User: Which surface of the target, a peroxiredoxin from Hyphomicrobiales, does this 67-residue minibinder cover?

Target: MKRFGSAAWSGALRDGGGSVSTESGALDEYAFTFFSRYGDKPGTNPEELIGAAHAACFTMSFVRMLGTANLVPEHLDARSEVEIEKDGEGFRITSVHLSVTAKIPGTDDETFQSLAHNAKAFCPVSKLMNVDISFEAKLVP

Starting binder: GKLTPAEKKENKRQRRIVTDIFEAIFAVLEKLEKKLAGKGFTKEAKAVDKLMDKIFDIMWDITKALQ

Folding the sequences together gives this model.
Amino acid sequence: MKRFGSAAWSGALRDGGGSVSTESGALDEYAFTFFSRYGDKPGTNPEELIGAAHAACFTMSFVRMLGTANLVPEHLDARSEVEIEKDGEGFRITSVHLSVTAKIPGTDDETFQSLAHNAKAFCPVSKLMNVDISFEAKLVP
Amino acid sequence: GKLTPAEKKENKRQRRIVTDIFEAIFAVLEKLEKKLAGKGFTKEAKAVDKLMDKIFDIMWDITKALQ
Repeated sequence: MKRFGSAAWSGALRDGGGSVSTESGALDEYAFTFFSRYGDKPGTNPEELIGAAHAACFTMSFVRMLGTANLVPEHLDARSEVEIEKDGEGFRITSVHLSVTAKIPGTDDETFQSLAHNAKAFCPVSKLMNVDISFEAKLVP
Repeated sequence: GKLTPAEKKENKRQRRIVTDIFEAIFAVLEKLEKKLAGKGFTKEAKAVDKLMDKIFDIMWDITKALQ
């Protein structure tokens, strides 16, 4: 199965701008600039897109793991925070923090933690990353 | 400790202002660099480019402090 995303750019790095699109149209020429990535101007950036993909991949992997234990989540909220830092004259993604808050009837915390950690480890996007992924999972009543 | 929701909102507002200020600074310096280069003042144009690198470092540090 193949999926694609695309980007376009016009102009120079600091005074130009670009757009990001996805095959499904979830993003459709959504703007990004030098300042939406390296400052706080409105727009998207590669780091938040990686975070969204990671949170989604983890969520589906966790639902699958829960299914092997005959559990169905009432609700899952996952978040992946992707940190970029200077690295010499360039930049590097230095860390990722993945977190989930879940309401899952019929599970205890020990079972929940075990399944969540397995989902983090086996998520294909987690496996793609060459940085440490810190992880926090919280079961709510 | 950790920032309150109100402090996070204020920091985000400040980060946006910082970004807008530095964007304006870069716009002026980009024009200056291009003008100097176009007139054959290559050393001076490179010096302006190096200045923009240092100014970016300052913007980065301020933005990180307001996380």

Advisor: Its two helices cover an aromatic patch formed by the target's Phe34, Phe35, Tyr38 and Phe91, bordered by charged loop and strand residues. Every structure and binding effect here is computed rather than measured.

User: How does K12E+R15K+E30N+K64R fare? Binder Lys12 grazes target Asp40, while Arg15, Glu30 and Lys64 form salt bridges with target Asp40, Arg14 and Glu83/Glu85, respectively.

Advisor: This candidate ranks worse than the start, which remains the working design. It cannot be placed reliably on the target. Disrupted charge pairing may contribute, but no substitution is isolated.

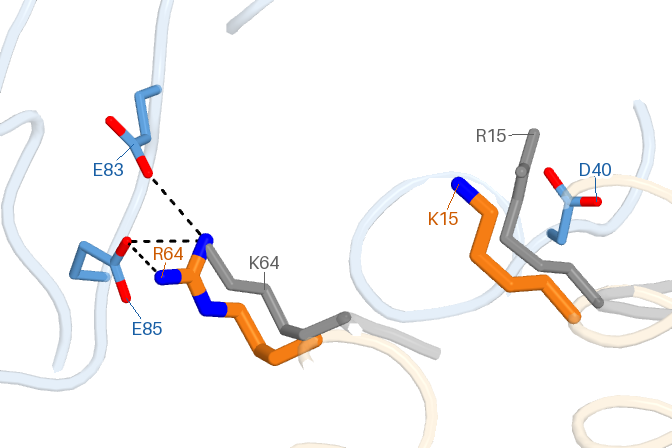
K64R and R15K near target Asp40, Glu83 and Glu85, with old side chains gray, new ones orange and target residues blue. Each close-up shows one of several predicted models, with close polar atoms joined by dashes; the text counts only contacts that most of the models share.

User: What about W60F? In helix 2, binder Trp60 rests against target Tyr38, Ile84, Glu85, Lys86 and Phe91.

Advisor: It is predicted to be neutral. Phenylalanine keeps all those partners except Ile84, so a smaller ring seems sufficient.

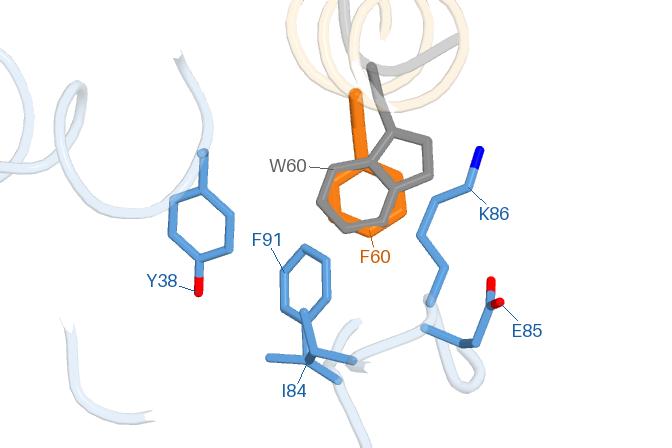
W60F beside target Tyr38, Ile84 and Phe91.

User: And L3P+M52W+W60F? Besides Trp60, this replaces binder Leu3, a loop residue without lasting contacts, and Met52, which touches target Arg14.

Advisor: It ranks about the same. Trp52 adds target Phe34, but binder Phe26 and Glu30 lose contacts with Arg14, perhaps cancelling the gain.

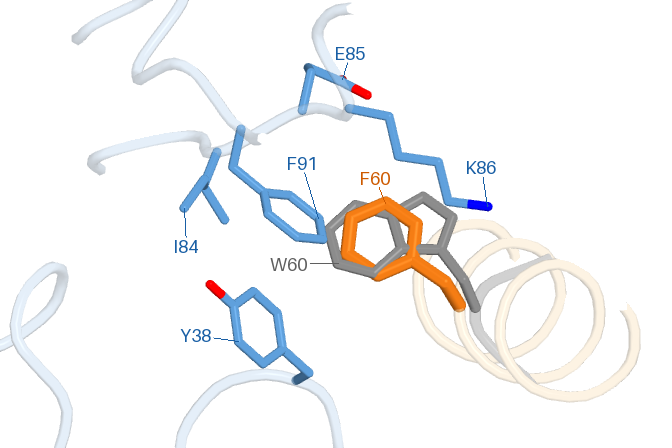
W60F near target Tyr38, Lys86 and Phe91.

User: What of K2P+D49N? Binder Lys2 has no stable partner, and Asp49 only brushes target Arg14.

Advisor: No real change is expected. Pro2 and Asn49 are similarly uninvolved.

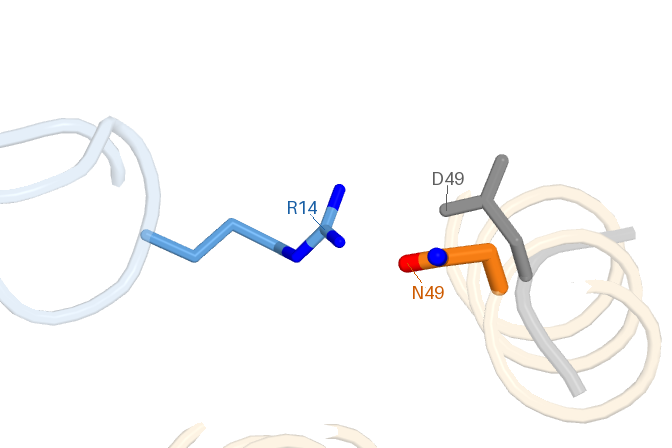
D49N beside target Arg14.

User: How about F26L+D49N+M52W+W60F? Binder Phe26, in helix 1, touches target Arg14 and Phe35. Asp49 and Met52 adjoin that arginine, and Trp60 covers target Tyr38 and the strands.

Advisor: This ranks better and becomes the working design. Leu26 keeps Phe35, Asn49 hydrogen-bonds to Arg14, Trp52 spans target Arg14 and Phe34, and Phe60 retains most of tryptophan's partners. Only F26L is new, and leucine may leave room for Trp52, but the benefit could require the combination.

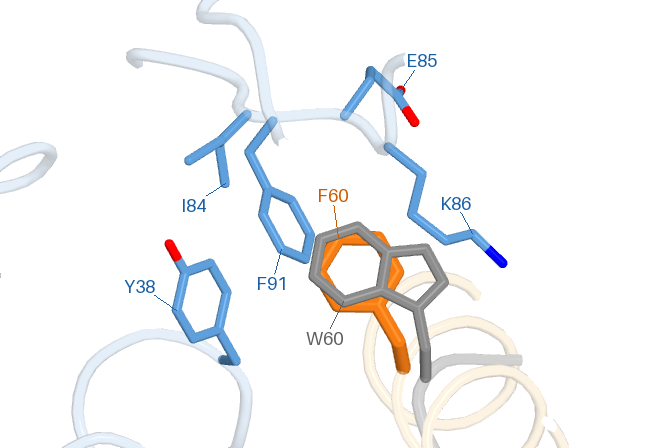
W60F among target Tyr38, Ile84, Lys86 and Phe91.

User: And T63V? Binder Thr63, late in helix 2, sits against target Gly39.

Advisor: It is predicted to boost binding and is carried forward. Valine touches the same glycine, suggesting that a similarly sized, nonpolar side chain suits this spot.

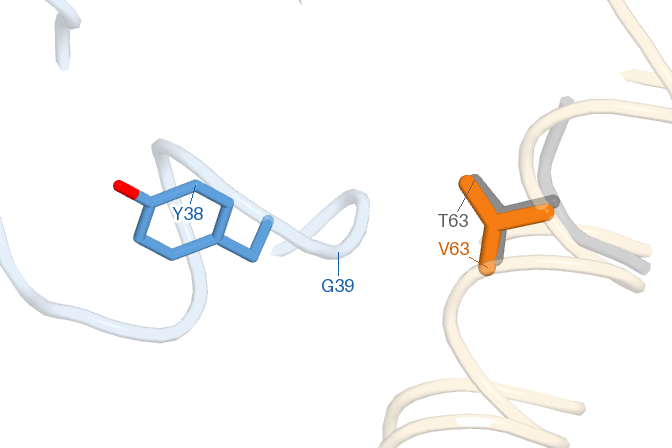
T63V beside target Tyr38 and Gly39.

User: What does D20S+E23V+D57E do? Binder Asp20 and Glu23 pair with target Lys41, Glu23 also touches target Phe35, and Asp57 skims target Lys86.

Advisor: The ranking hardly moves. Both Lys41 salt bridges disappear, while Val23 keeps Phe35 and Glu57 stays marginal. Those bridges may contribute little, as is common where water competes.

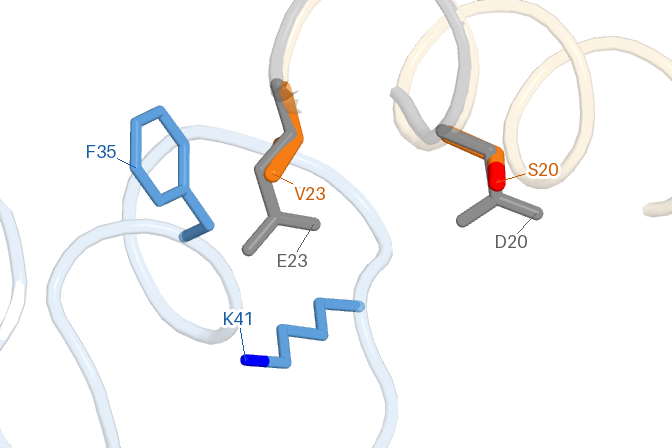
E23V and D20S near target Phe35 and Lys41.

User: And F60D? Binder Phe60 lies against target Tyr38, Lys86 and Phe91.

Advisor: This is expected to be a far weaker binder. No dependable pose emerges, probably because aspartate removes ring packing and puts charge against aromatic surface.

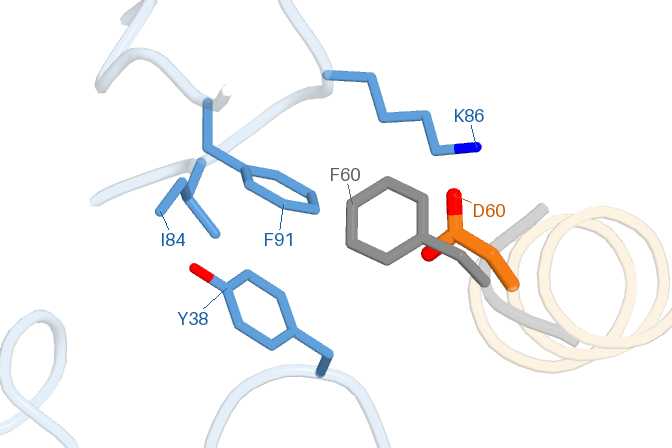
F60D near target Tyr38, Lys86 and Phe91.

User: What about R16M+T19W+W52D+F60E? Binder Arg16 and Thr19 hydrogen-bond to target Asp40's backbone, while Trp52 and Phe60 cover the aromatic patch.

Advisor: It ranks far worse. Its placement is uncertain. Acids replacing two rings and bulk at position 19 are both plausible causes.

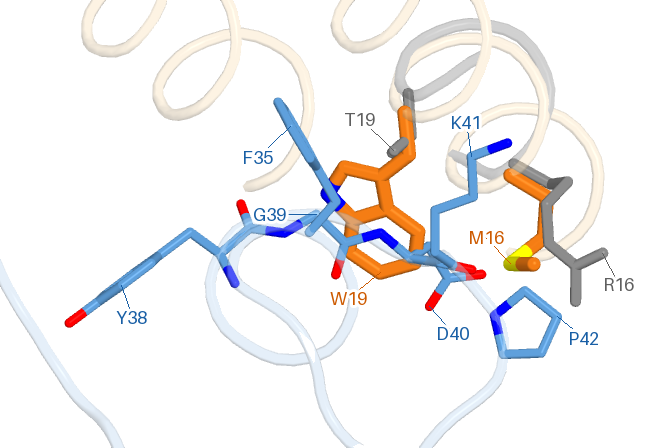
T19W and R16M laid onto the earlier design's pose, near target Phe35, Asp40 and Pro42.

User: How does N49D+W52M+F60W+V63T compare? Binder Asn49 and Trp52 hold target Arg14, Phe60 covers target Tyr38, and Val63 meets target Gly39.

Advisor: These reversions are expected to hurt. Asp49 gains a salt bridge and Trp60 reaches further, but Met52 and Thr63 make only glancing contact. Lost packing may outweigh the additions.

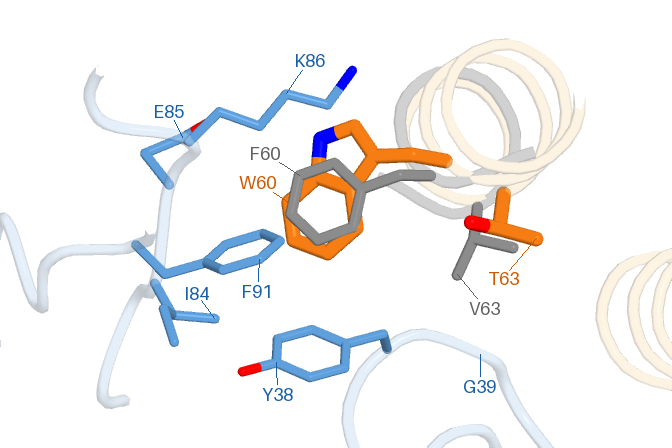
F60W and V63T near target Tyr38, Gly39 and Phe91.

User: And E23F? Binder Glu23 touches target Phe35 and pairs with target Lys41.

Advisor: It is predicted to be deleterious. Phe23 touches both without the salt bridge, and binder Thr19 loses Phe35. Since valine is tolerated in an earlier combination, bulk seems likelier to matter than lost charge.

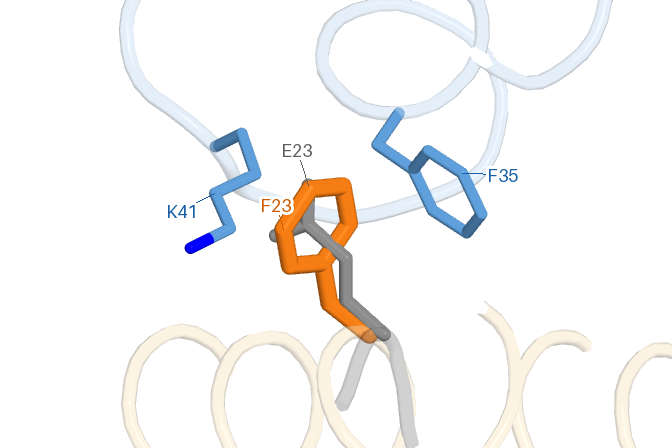
E23F beside target Phe35 and Lys41.

User: What of N49D+D53N+F56W? Binder Asn49 and Asp53 engage target Arg14, and Phe56 contacts target Phe34, Tyr38 and Phe91.

Advisor: The candidate ranks worse. The Arg14 salt bridge moves to Asp49, Asn53 supplies a hydrogen bond, and Trp56 adds target Lys86. These contacts do not explain the decline.

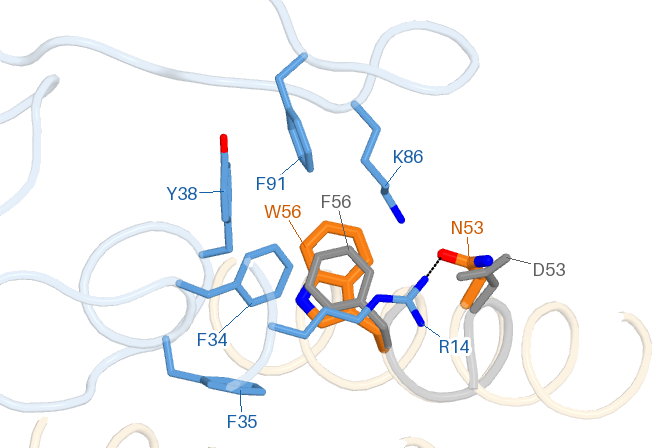
F56W and D53N near target Arg14, Phe34, Tyr38 and Phe91.

User: And K2P+L26F+W52M+F60W? Binder Lys2 now grazes target Glu136, while Leu26, Trp52 and Phe60 meet target Phe35, Phe34 and Tyr38, respectively.

Advisor: Together they are predicted to diminish binding. Phe26 and Trp60 regain their old partners, but Met52 loses Phe34 and scarcely reaches target Arg14, and binder Asn49 loses its hydrogen bond. A looser fit around Arg14 may be responsible.

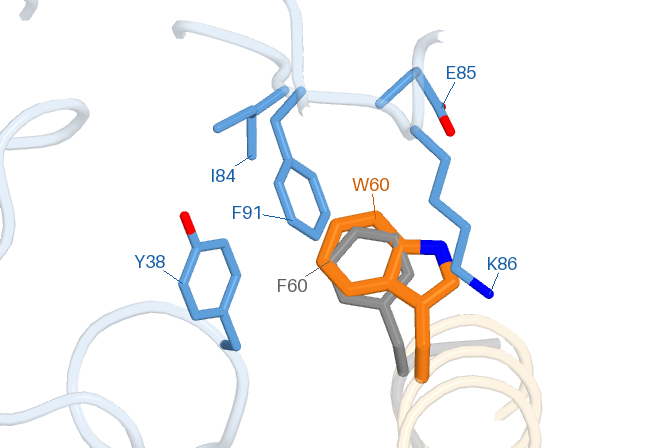
F60W beside target Tyr38, Glu85 and Phe91.

User: What about K2P+F56S+D57S? Binder Lys2 and Asp57 skim target Glu136 and Lys86, and Phe56 contacts target Phe34, Tyr38 and Phe91.

Advisor: The set is predicted to be beneficial and joins the working design. Pro2 has no lasting partner, Ser56 keeps only Phe34, and Ser57 hydrogen-bonds to Lys86. Binder Phe60 also reaches target Ile84, so smaller side chains may let helix 2 settle closer.

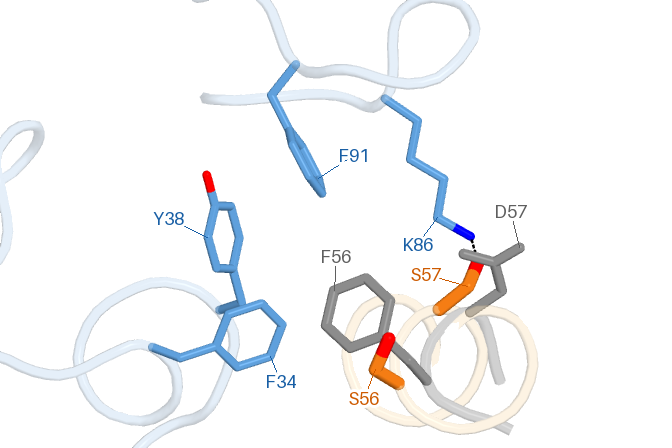
F56S and D57S near target Phe34, Tyr38, Lys86 and Phe91.

User: How does K34R+D53Q+F60I fare? Binder Lys34 and Asp53 pair with target Asp15 and Arg14, and Phe60 covers target Tyr38, Ile84, Lys86 and Phe91.

Advisor: It ranks far worse. Arg34 keeps its bridge, but Gln53 and binder Asn49 lose their bonds to Arg14, and Ile60 misses Ile84. Losing either the acid or the ring could be costly.

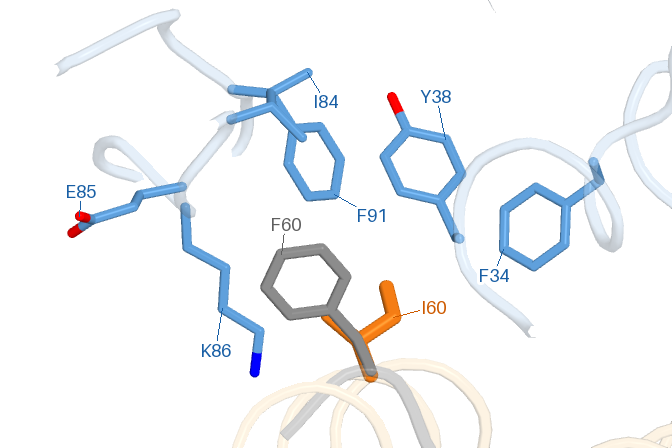
F60I among target Tyr38, Ile84 and Phe91.

User: And K12F+D61Y? Binder Lys12 brushes target Asp40, and Asp61 forms a salt bridge with target Lys86.

Advisor: This pair is expected to help, and both are kept. Phe12 stays peripheral, while Tyr61 and binder Ser57 rest against Lys86. Packing along the lysine's hydrocarbon stem may explain the gain, though D61Y is not isolated.

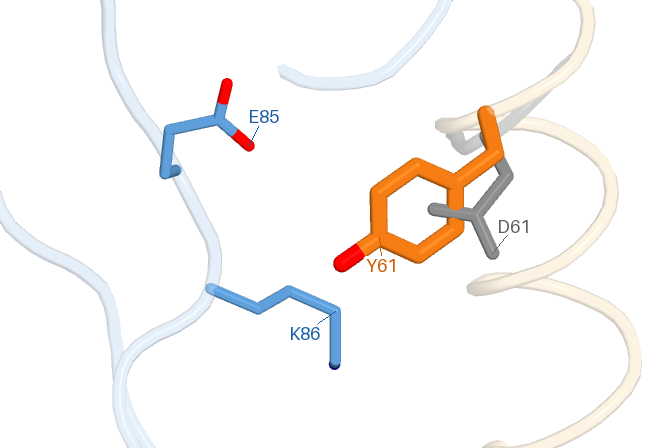
D61Y beside target Glu85 and Lys86.

User: What does L3P+K34R do? Binder Leu3 lacks a regular partner, and Lys34 pairs with target Asp15.

Advisor: The predicted effect is neutral, so neither is adopted. Pro3 stays uninvolved and arginine preserves the bridge, suggesting either positive residue serves.

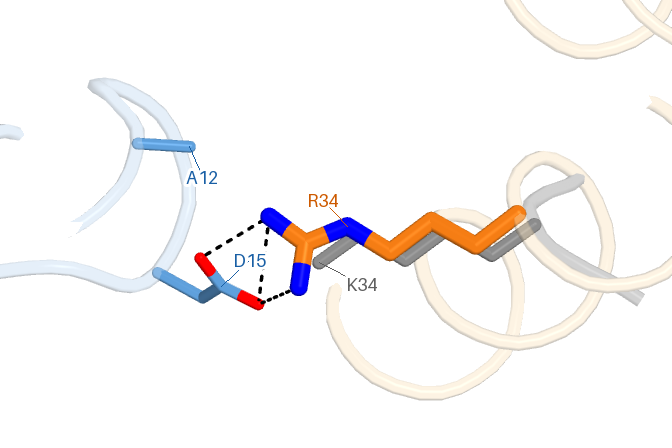
K34R near target Ala12 and Asp15.

User: And N49R? Binder Asn49 hydrogen-bonds to target Arg14.

Advisor: A weaker binder is expected. Arg49 puts positive charge against Arg14, which trades its bridge with binder Asp53 for one with binder Glu33. Repulsion probably drives that rearrangement.

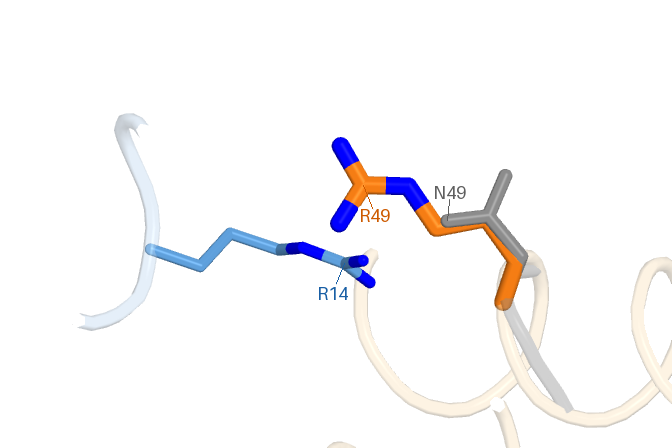
N49R beside target Arg14.

User: Which design ranks best overall?

Advisor: The working design carrying K2P+K12F+F26L+D49N+M52W+F56S+D57S+W60F+D61Y+T63V. It ranks far better than the start, with a confidently predicted interface.

Final binder: GPLTPAEKKENFRQRRIVTDIFEAILAVLEKLEKKLAGKGFTKEAKAVNKLWDKISSIMFYIVKALQ

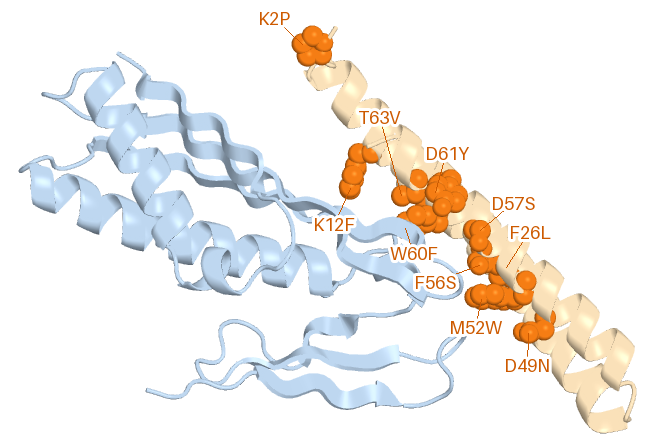
The final complex, with the target pale blue, the binder pale orange and side chains that differ from the start as orange spheres.

User: What does this target want from a binder?

Advisor: The predictions favor an aromatic ring at binder position 60, over target Tyr38 and Phe91, and valine at 63 against target Gly39. Around target Arg14, they favor binder Asn49, Trp52 and Asp53, combining a hydrogen bond, packing and opposite charge. Leucine at 26, serines at 56 and 57, and tyrosine at 61 also feature, though their support, like that for Trp52 and Asp53, comes from combinations.

The binder's Arg15, Arg16, Thr19 and Glu23 hold the target loop around Asp40, while its Glu30, Lys34 and Lys64 match charges at the rim. The predictions argue against acid on the aromatic patch, especially at binder position 60, a bulky ring at 23, and positive charge at 49 beside target Arg14.